User: The target is a putative HTH-type transcriptional regulator from Bacillota, possibly just one domain of it, and the design is a 72-residue minibinder.

Target: MKVEIVVKPELKDTHIVIYTNEITNEIQGIVDSLSNSQNRILTGIKDKKIFLLEDEEIYCFYSENQKVYAKTTKGKLWIKQKLYELENIYDGTSFIRISKSCIVNIDKIKNLDISYVGTIEIVFKNGEREYVSRRYISKIKKYLGI

Starting binder: GNDDSSSPRFLRLVRSAVRELREYKRRGDGDDDEAVRLFFRLIRELRRRASSKRARRLVILAAIAAIAIIID

Predicted complex (target, then binder):
């Protein structure tokens, strides 16, 4: 398989073109992998309605009473995935796990708050707050190599 | 630019910056205002170099780690 990268400064978005004589399972697998990183579709449920969620609508995912919810611009929505599944789905994106019970969208963070001794809280642009656990601070330090 | 989000180079920059803050804190001869000023300079420099989602993730992780060093 030959791979070529052509830079065209006039493009606003990256295009991927696959030239093939037929669509094989290998080719379909490549397309599916690219689509998952680019065009993930997440649904949330509120009041017996199903909402399609864009990343930009989501402040965080959190677990509560063994269920996962999203805080979104459309309100609190039930999410069928578990936090570890969402962490995998959103790997490499603006979403980071900050505790056993929470994944935050860094694009929605207004500031970090350290008013309480020994704590770090994330304050979202909508005023809501989530706590960074000490266990996850240690994991972050280890990941950074410090 | 080529150096804004290339994983190994940007990660090394992040690590170096946080290590400088840790060393400053370990010496114990600066006041809290100087630790906070160093923190904001670190974060501003990292933000200026971050152009990708992966790089922005590293900036937030670095900010959390740096704050933990300051308040520890």

What is the site like?

Reply: It is largely hydrophobic, running from target I96 and I106 past I120 to I140, Y143, L144 and the terminal I146. The binder meets it with helices 1 and 3. All structures and outcomes here come from computer prediction, with nothing measured in an assay. Each variant is compared with its parent, the best design so far.

User: Binder L61, in helix 3, rests against target I140, Y143 and L144. What does L61I do?

Reply: Computed binding goes down, and the binder has no reliable placement. Isoleucine is equally greasy but branches closer to the backbone, so shape probably matters here.

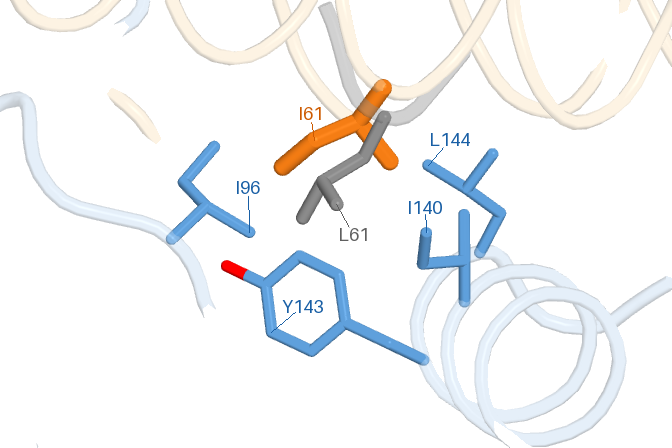
L61I near target I96, I140, Y143 and L144, with the old side chain gray, the new one orange and the target's residues blue. These views use one predicted model apiece and draw its polar contacts as dashes; the text goes by what most predictions agree on, which may be fewer bonds.

User: What about R57Q/L58F? In helix 3, R57 lies against target I96 and I106, while L58 grazes Y143 and L144.

Reply: The variant is predicted to bind more weakly, and its position is uncertain. Losing arginine's reach or adding a bulky ring could each be responsible.

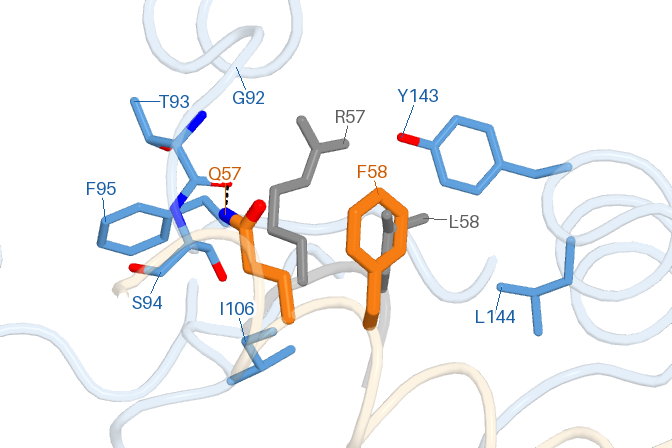
R57Q/L58F near target F95, I106, Y143 and L144.

User: R15, in helix 1, touches target L144 and hydrogen-bonds to its backbone. A68, in helix 3, brushes target I120, I137 and K141. And R15Y/A68V?

Reply: Computed binding drops, with no trustworthy arrangement to inspect. Tyrosine may fail to reproduce the backbone bond, or valine may need too much room.

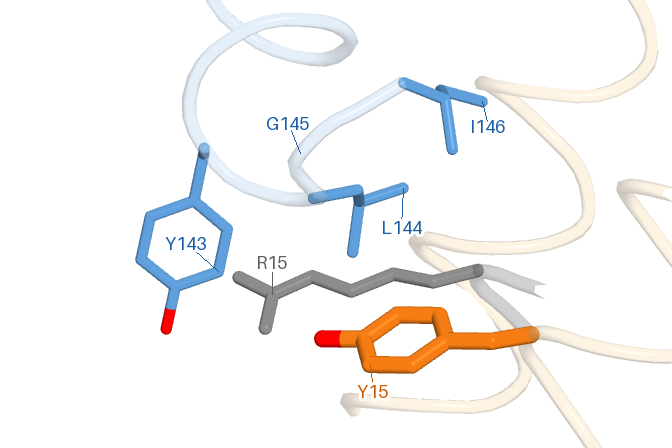
R15Y near target Y143, L144, G145 and I146.

User: K53, in helix 3, has no lasting contact with the target. Does K53R matter?

Reply: Computed binding is about the same, so the parent stays. R53 forms a salt bridge with target E56, and binder R19 hydrogen-bonds to the backbone of target G145. Such peripheral polar contacts may gain little over contact with water.

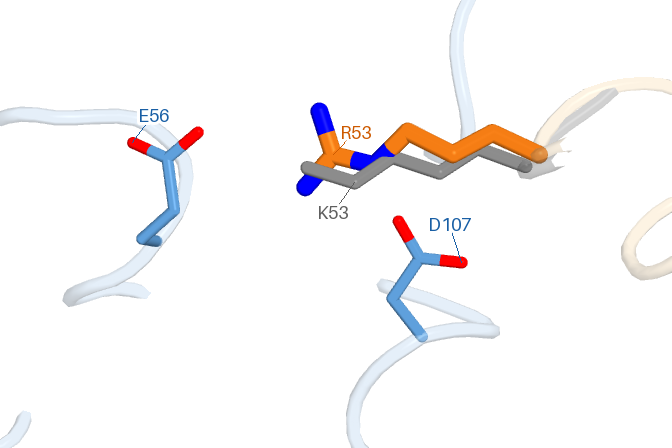
K53R near target E56 and D107, with the old binder laid onto the new pose.

User: How does R15L/L58E/I64L fare? R15 bonds to target L144, L58 skims Y143 and L144, and I64, in helix 3, leans on target I140.

Reply: It is predicted to bind more weakly, without a dependable pose. Leucine's side chain cannot make R15's hydrogen bond, and glutamate brings charge near a greasy patch, but no replacement can be singled out.

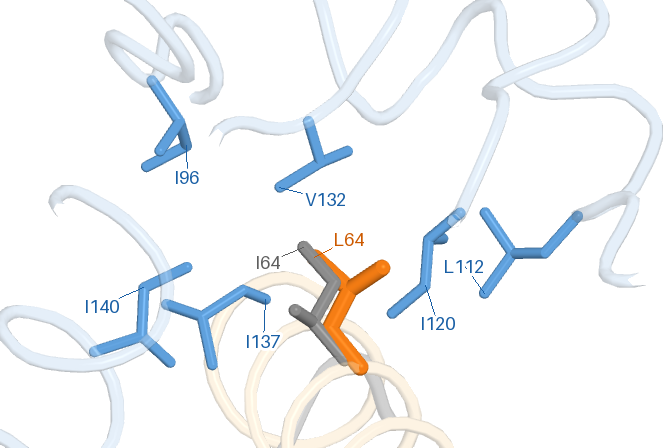
I64L near target L112, I120, V132 and I140.

User: Take R15L/R19L/A62P. Besides R15's bond to target L144, R19 in helix 1 lightly touches target G145 and I146, and A62 in helix 3 grazes L144.

Reply: Down goes computed binding, and the placement is unresolved. Proline tends to disrupt helices, and the leucines remove hydrogen-bond donors beside the target's tail; either could contribute.

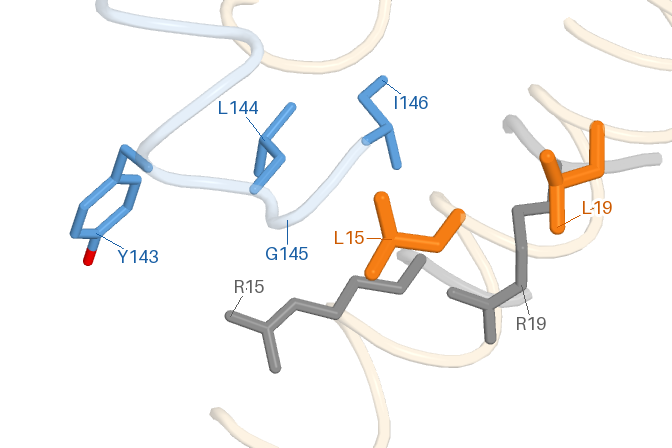
R15L/R19L near target L144, G145 and I146, with the variant laid onto the earlier design's pose.

User: R56, in helix 3, forms a salt bridge with target D107, and R57 contacts I96 and I106. What follows from R56A/R57Y?

Reply: Weaker binding is predicted, with no clear docking position. Alanine cannot keep the salt bridge, though the pairing leaves its importance open.

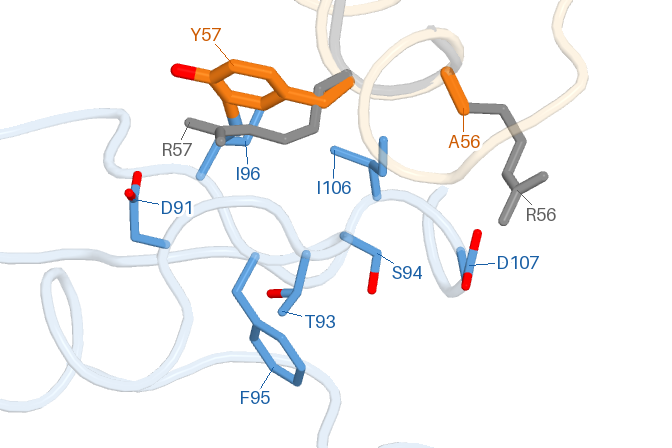
R56A/R57Y near target D91, I96, I106 and D107.

User: And K53E/R57K/A62V? K53 makes no regular contact, R57 sits on target I96 and I106, and A62 just reaches L144.

Reply: Computed binding hardly moves, and the parent is kept. K57 preserves both contacts and bonds to the backbone of target F95, while V62 settles against L144. E53 touches target T93 and bonds to the S94 backbone, but approaches the like-charged D107; binder R22 similarly nears target K141. Gains and repulsions may cancel.

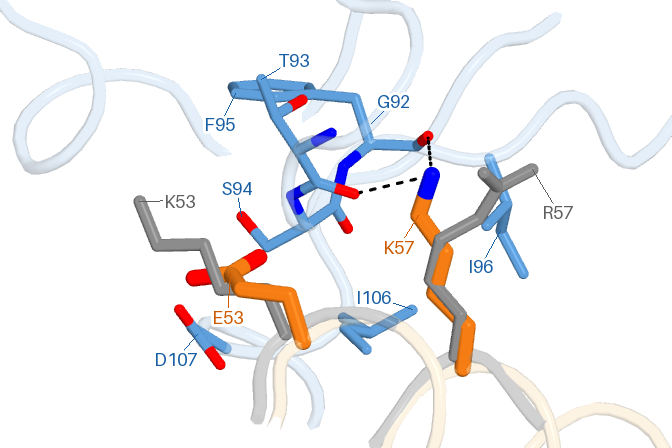
K53E/R57K near target T93, S94, F95 and D107.

User: What does R57Y do alone, replacing the arginine against target I96 and I106?

Reply: Computed binding falls, again without a credible pose. This replacement is thus unfavorable even with R56 intact. A rigid ring probably suits the spot less than a long, flexible, positive side chain.

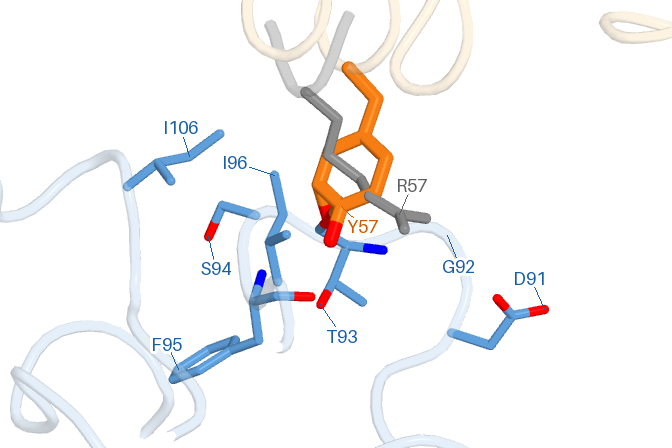
R57Y near target D91, T93, I96 and I106.

User: I67, in helix 3, contacts target L112, I114 and I120. How about I67A?

Reply: The variant is predicted to bind far more tightly and becomes the parent. A67 keeps only the I120 contact, but binder I70 now reaches target I114, I71 reaches T119, and L11 reaches L144. The smaller side chain probably lets the helix seat better.

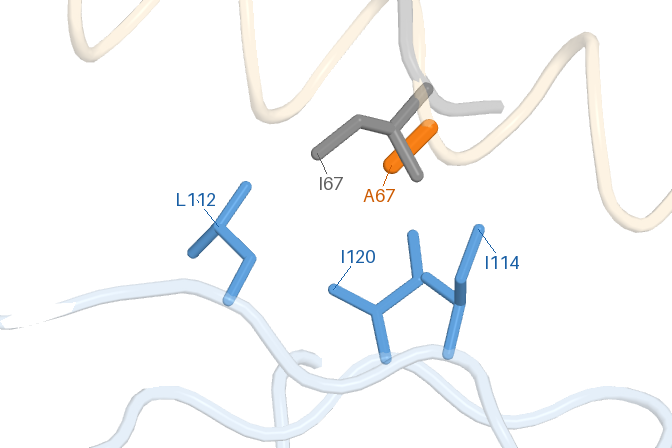
I67A near target L112, I114 and I120.

User: In this parent, L61 nestles among target I96, I140, Y143 and L144. What happens with L61R?

Reply: Computed binding goes down. R61 retains only I140 and Y143, while binder L11 loses target L144 and R15 loses I146. A charge is probably costly in this hydrophobic pocket.

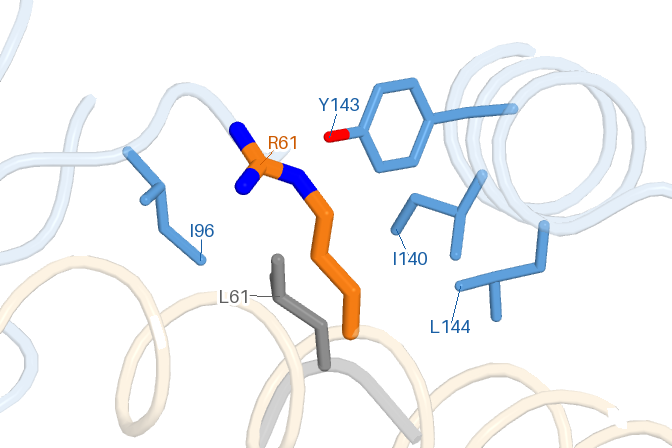
L61R near target I96, I140, Y143 and L144.

User: V18, in helix 1, touches target I146, and R57 now rests on I106. What of V18I/R57E?

Reply: The prediction is for weaker binding. I18 keeps its contact, and E57 keeps I106 and bonds to the backbone of target S94, but binder L61 loses target I96. A negative charge near target D107 may be unwelcome, though V18I could also contribute.

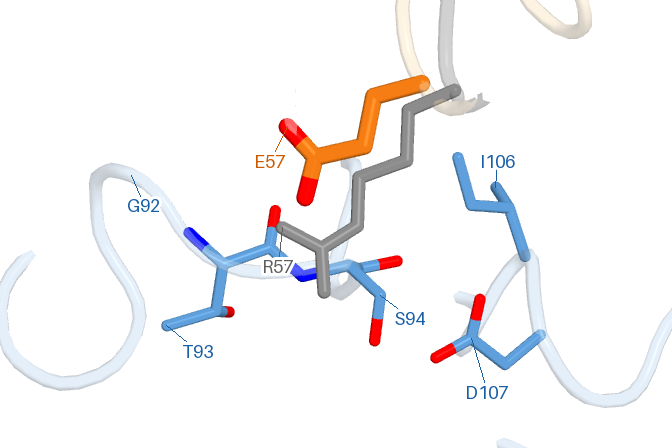
R57E near target T93, S94, I106 and D107.

User: Consider A63F/A65V/A68I, all in helix 3. A63 grazes target L112, A65 brushes K141, L144 and I146, and A68 touches I137.

Reply: Computed binding declines. F63 meets target L112, V65 meets I137, I140 and K141, and I68 meets I120, R134 and I137. However, binder L11 and R15 stop resting on target L144, and I70 leaves I114. The added bulk may push the binder out of position.

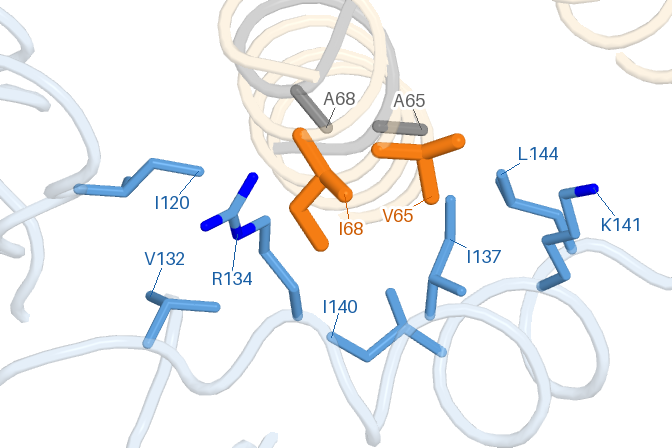
A65V/A68I near target I120, R134, I137 and K141.

User: V36, in helix 2, has no persistent target contact, and I60, in helix 3, leans on target I106. What does V36R/I60V give?

Reply: Computed binding goes up, making this the parent. V60 still touches target I106, R36 stays clear of the interface, and binder L11 loosens from target L144. The contacts don't explain the gain or say which replacement supplies it.

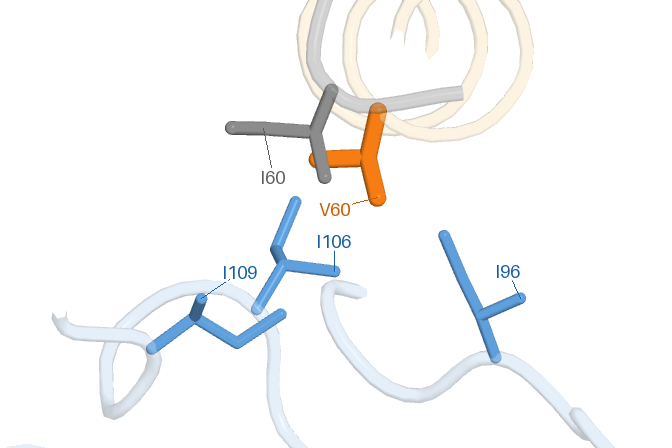
I60V near target I96, I106 and I109.

User: Now R56D/L58V/A62Y? R56 has no stable partner in this parent, L58 skims target Y143 and L144, and A62 grazes L144.

Reply: It is predicted to bind far more weakly, with no reliable pose. Tyrosine may crowd target L144, or aspartate may repel D107; the effects cannot be separated.

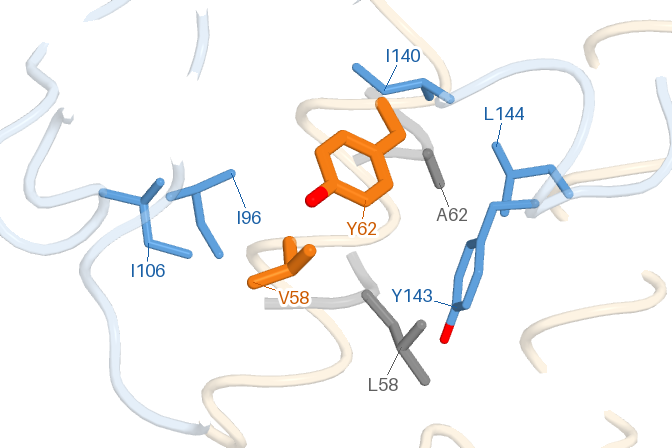
L58V/A62Y near target I140, Y143 and L144.

User: And R56V by itself, at that unpartnered position?

Reply: Computed binding is essentially unchanged, and the parent remains. V56 also has no regular target contact, and binder R19 loses its bond to the backbone of target G145. Arginine at 56 appears dispensable here.

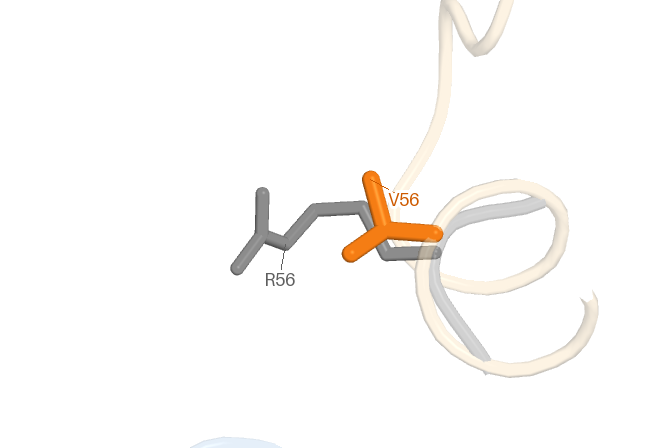
R56V, with the old binder laid onto the new pose and no target residue close enough to draw.

User: V60 touches target I106, and A67 touches I120. What if V60I/A67I restores both isoleucines?

Reply: The variant is predicted to bind more weakly. I60 keeps target I106, I67 adds I114, and binder A65 gains K141, but I71 loses target T119 and R19 loses its G145 bond. This fits the earlier suggestion that bulk at 67 hinders seating.

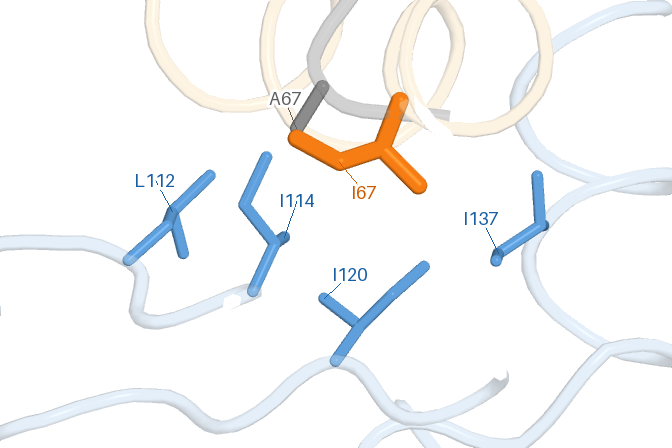
A67I near target L112, I114, I120 and I137.

User: What about L11R/R57L/L61Q? L11, in helix 1, grazes target L144, R57 brushes T93 and I106, and L61 contacts I96, I140, Y143 and L144.

Reply: Computed binding goes down. R11 hydrogen-bonds to target Y143, including its backbone, and L57 touches I96 and I106, but Q61 loses I96. A polar amide in that greasy pocket is a plausible cost, as is losing the charge at 57.

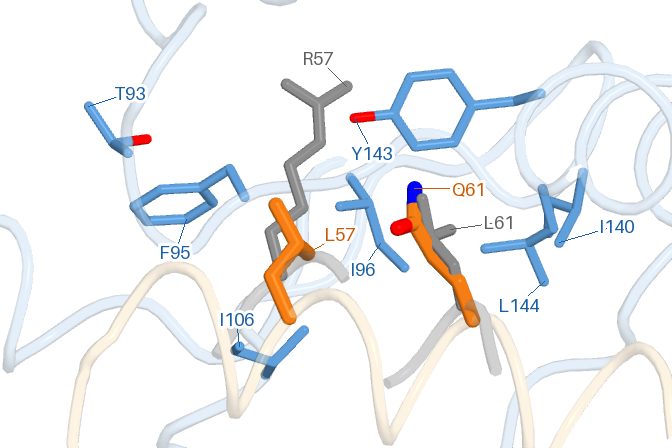
R57L/L61Q near target I96, I106, I140 and Y143.

User: And L11R/L61M/I71L? L11 and L61 start from the same contacts, and I71, in helix 3, lies against target I114, G118, T119 and I120.

Reply: Tighter binding is predicted, and these replacements are carried forward. R11 lies against target Y143 and hydrogen-bonds to it, M61 keeps all of leucine's partners, and L71 retains only I114. Binder R57 gains target G92 and bonds to the T93 and F95 backbones, while R15 loses I146 and I70 loses I114. Flexible methionine may fit the pocket well, but no replacement earns the credit alone.

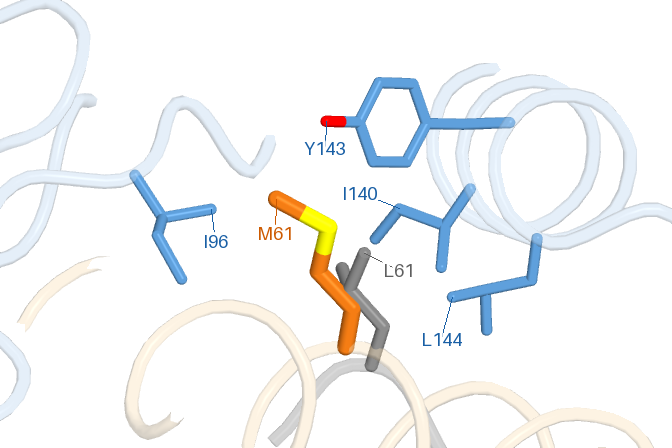
L61M near target I96, I140, Y143 and L144.

User: Which design is best overall?

Reply: That one, carrying L11R/V36R/I60V/L61M/I67A/I71L. It is predicted to bind far more tightly than the start, with a confidently modelled interface.

Final binder: GNDDSSSPRFRRLVRSAVRELREYKRRGDGDDDEARRLFFRLIRELRRRASSKRARRLVVMAAIAAAAIILD

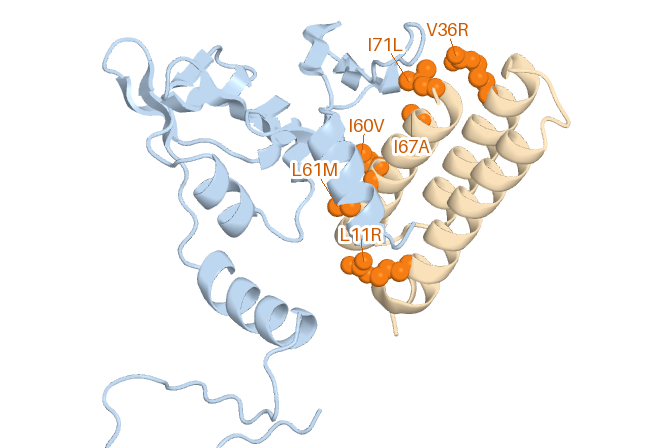
The whole final complex, with the target pale blue, the binder pale orange and side chains that differ from the start as orange spheres.

User: So what does this target want from a binder?

Reply: The predictions favor a hydrophobic face on helix 3 with well-matched sizes. Binder 61 suits leucine or methionine against target I96, I140, Y143 and L144. V60 covers target I96 and I106, I64 meets V132 and I140, and L71 meets I114. The clearest single gain is alanine at 67, facing target I120.

Around that core, they favor long, positive side chains. Binder R57 pairs with target D91 and bonds to the T93 and F95 backbones, and lysine there seems tolerated. In helix 1, R11, R15 and R19 hydrogen-bond to target Y143, L144 and G145 respectively, while V18 and R22 cover I146. Positions 53 and 56 look more forgiving.

The predictions argue against isoleucine or arginine at 61, tyrosine at 57 and isoleucine at 67. On evidence from combined replacements only, they also discourage losing R15, placing glutamine at 61 or enlarging 63, 65 and 68 together. Fit appears to matter more to this target than added bulk.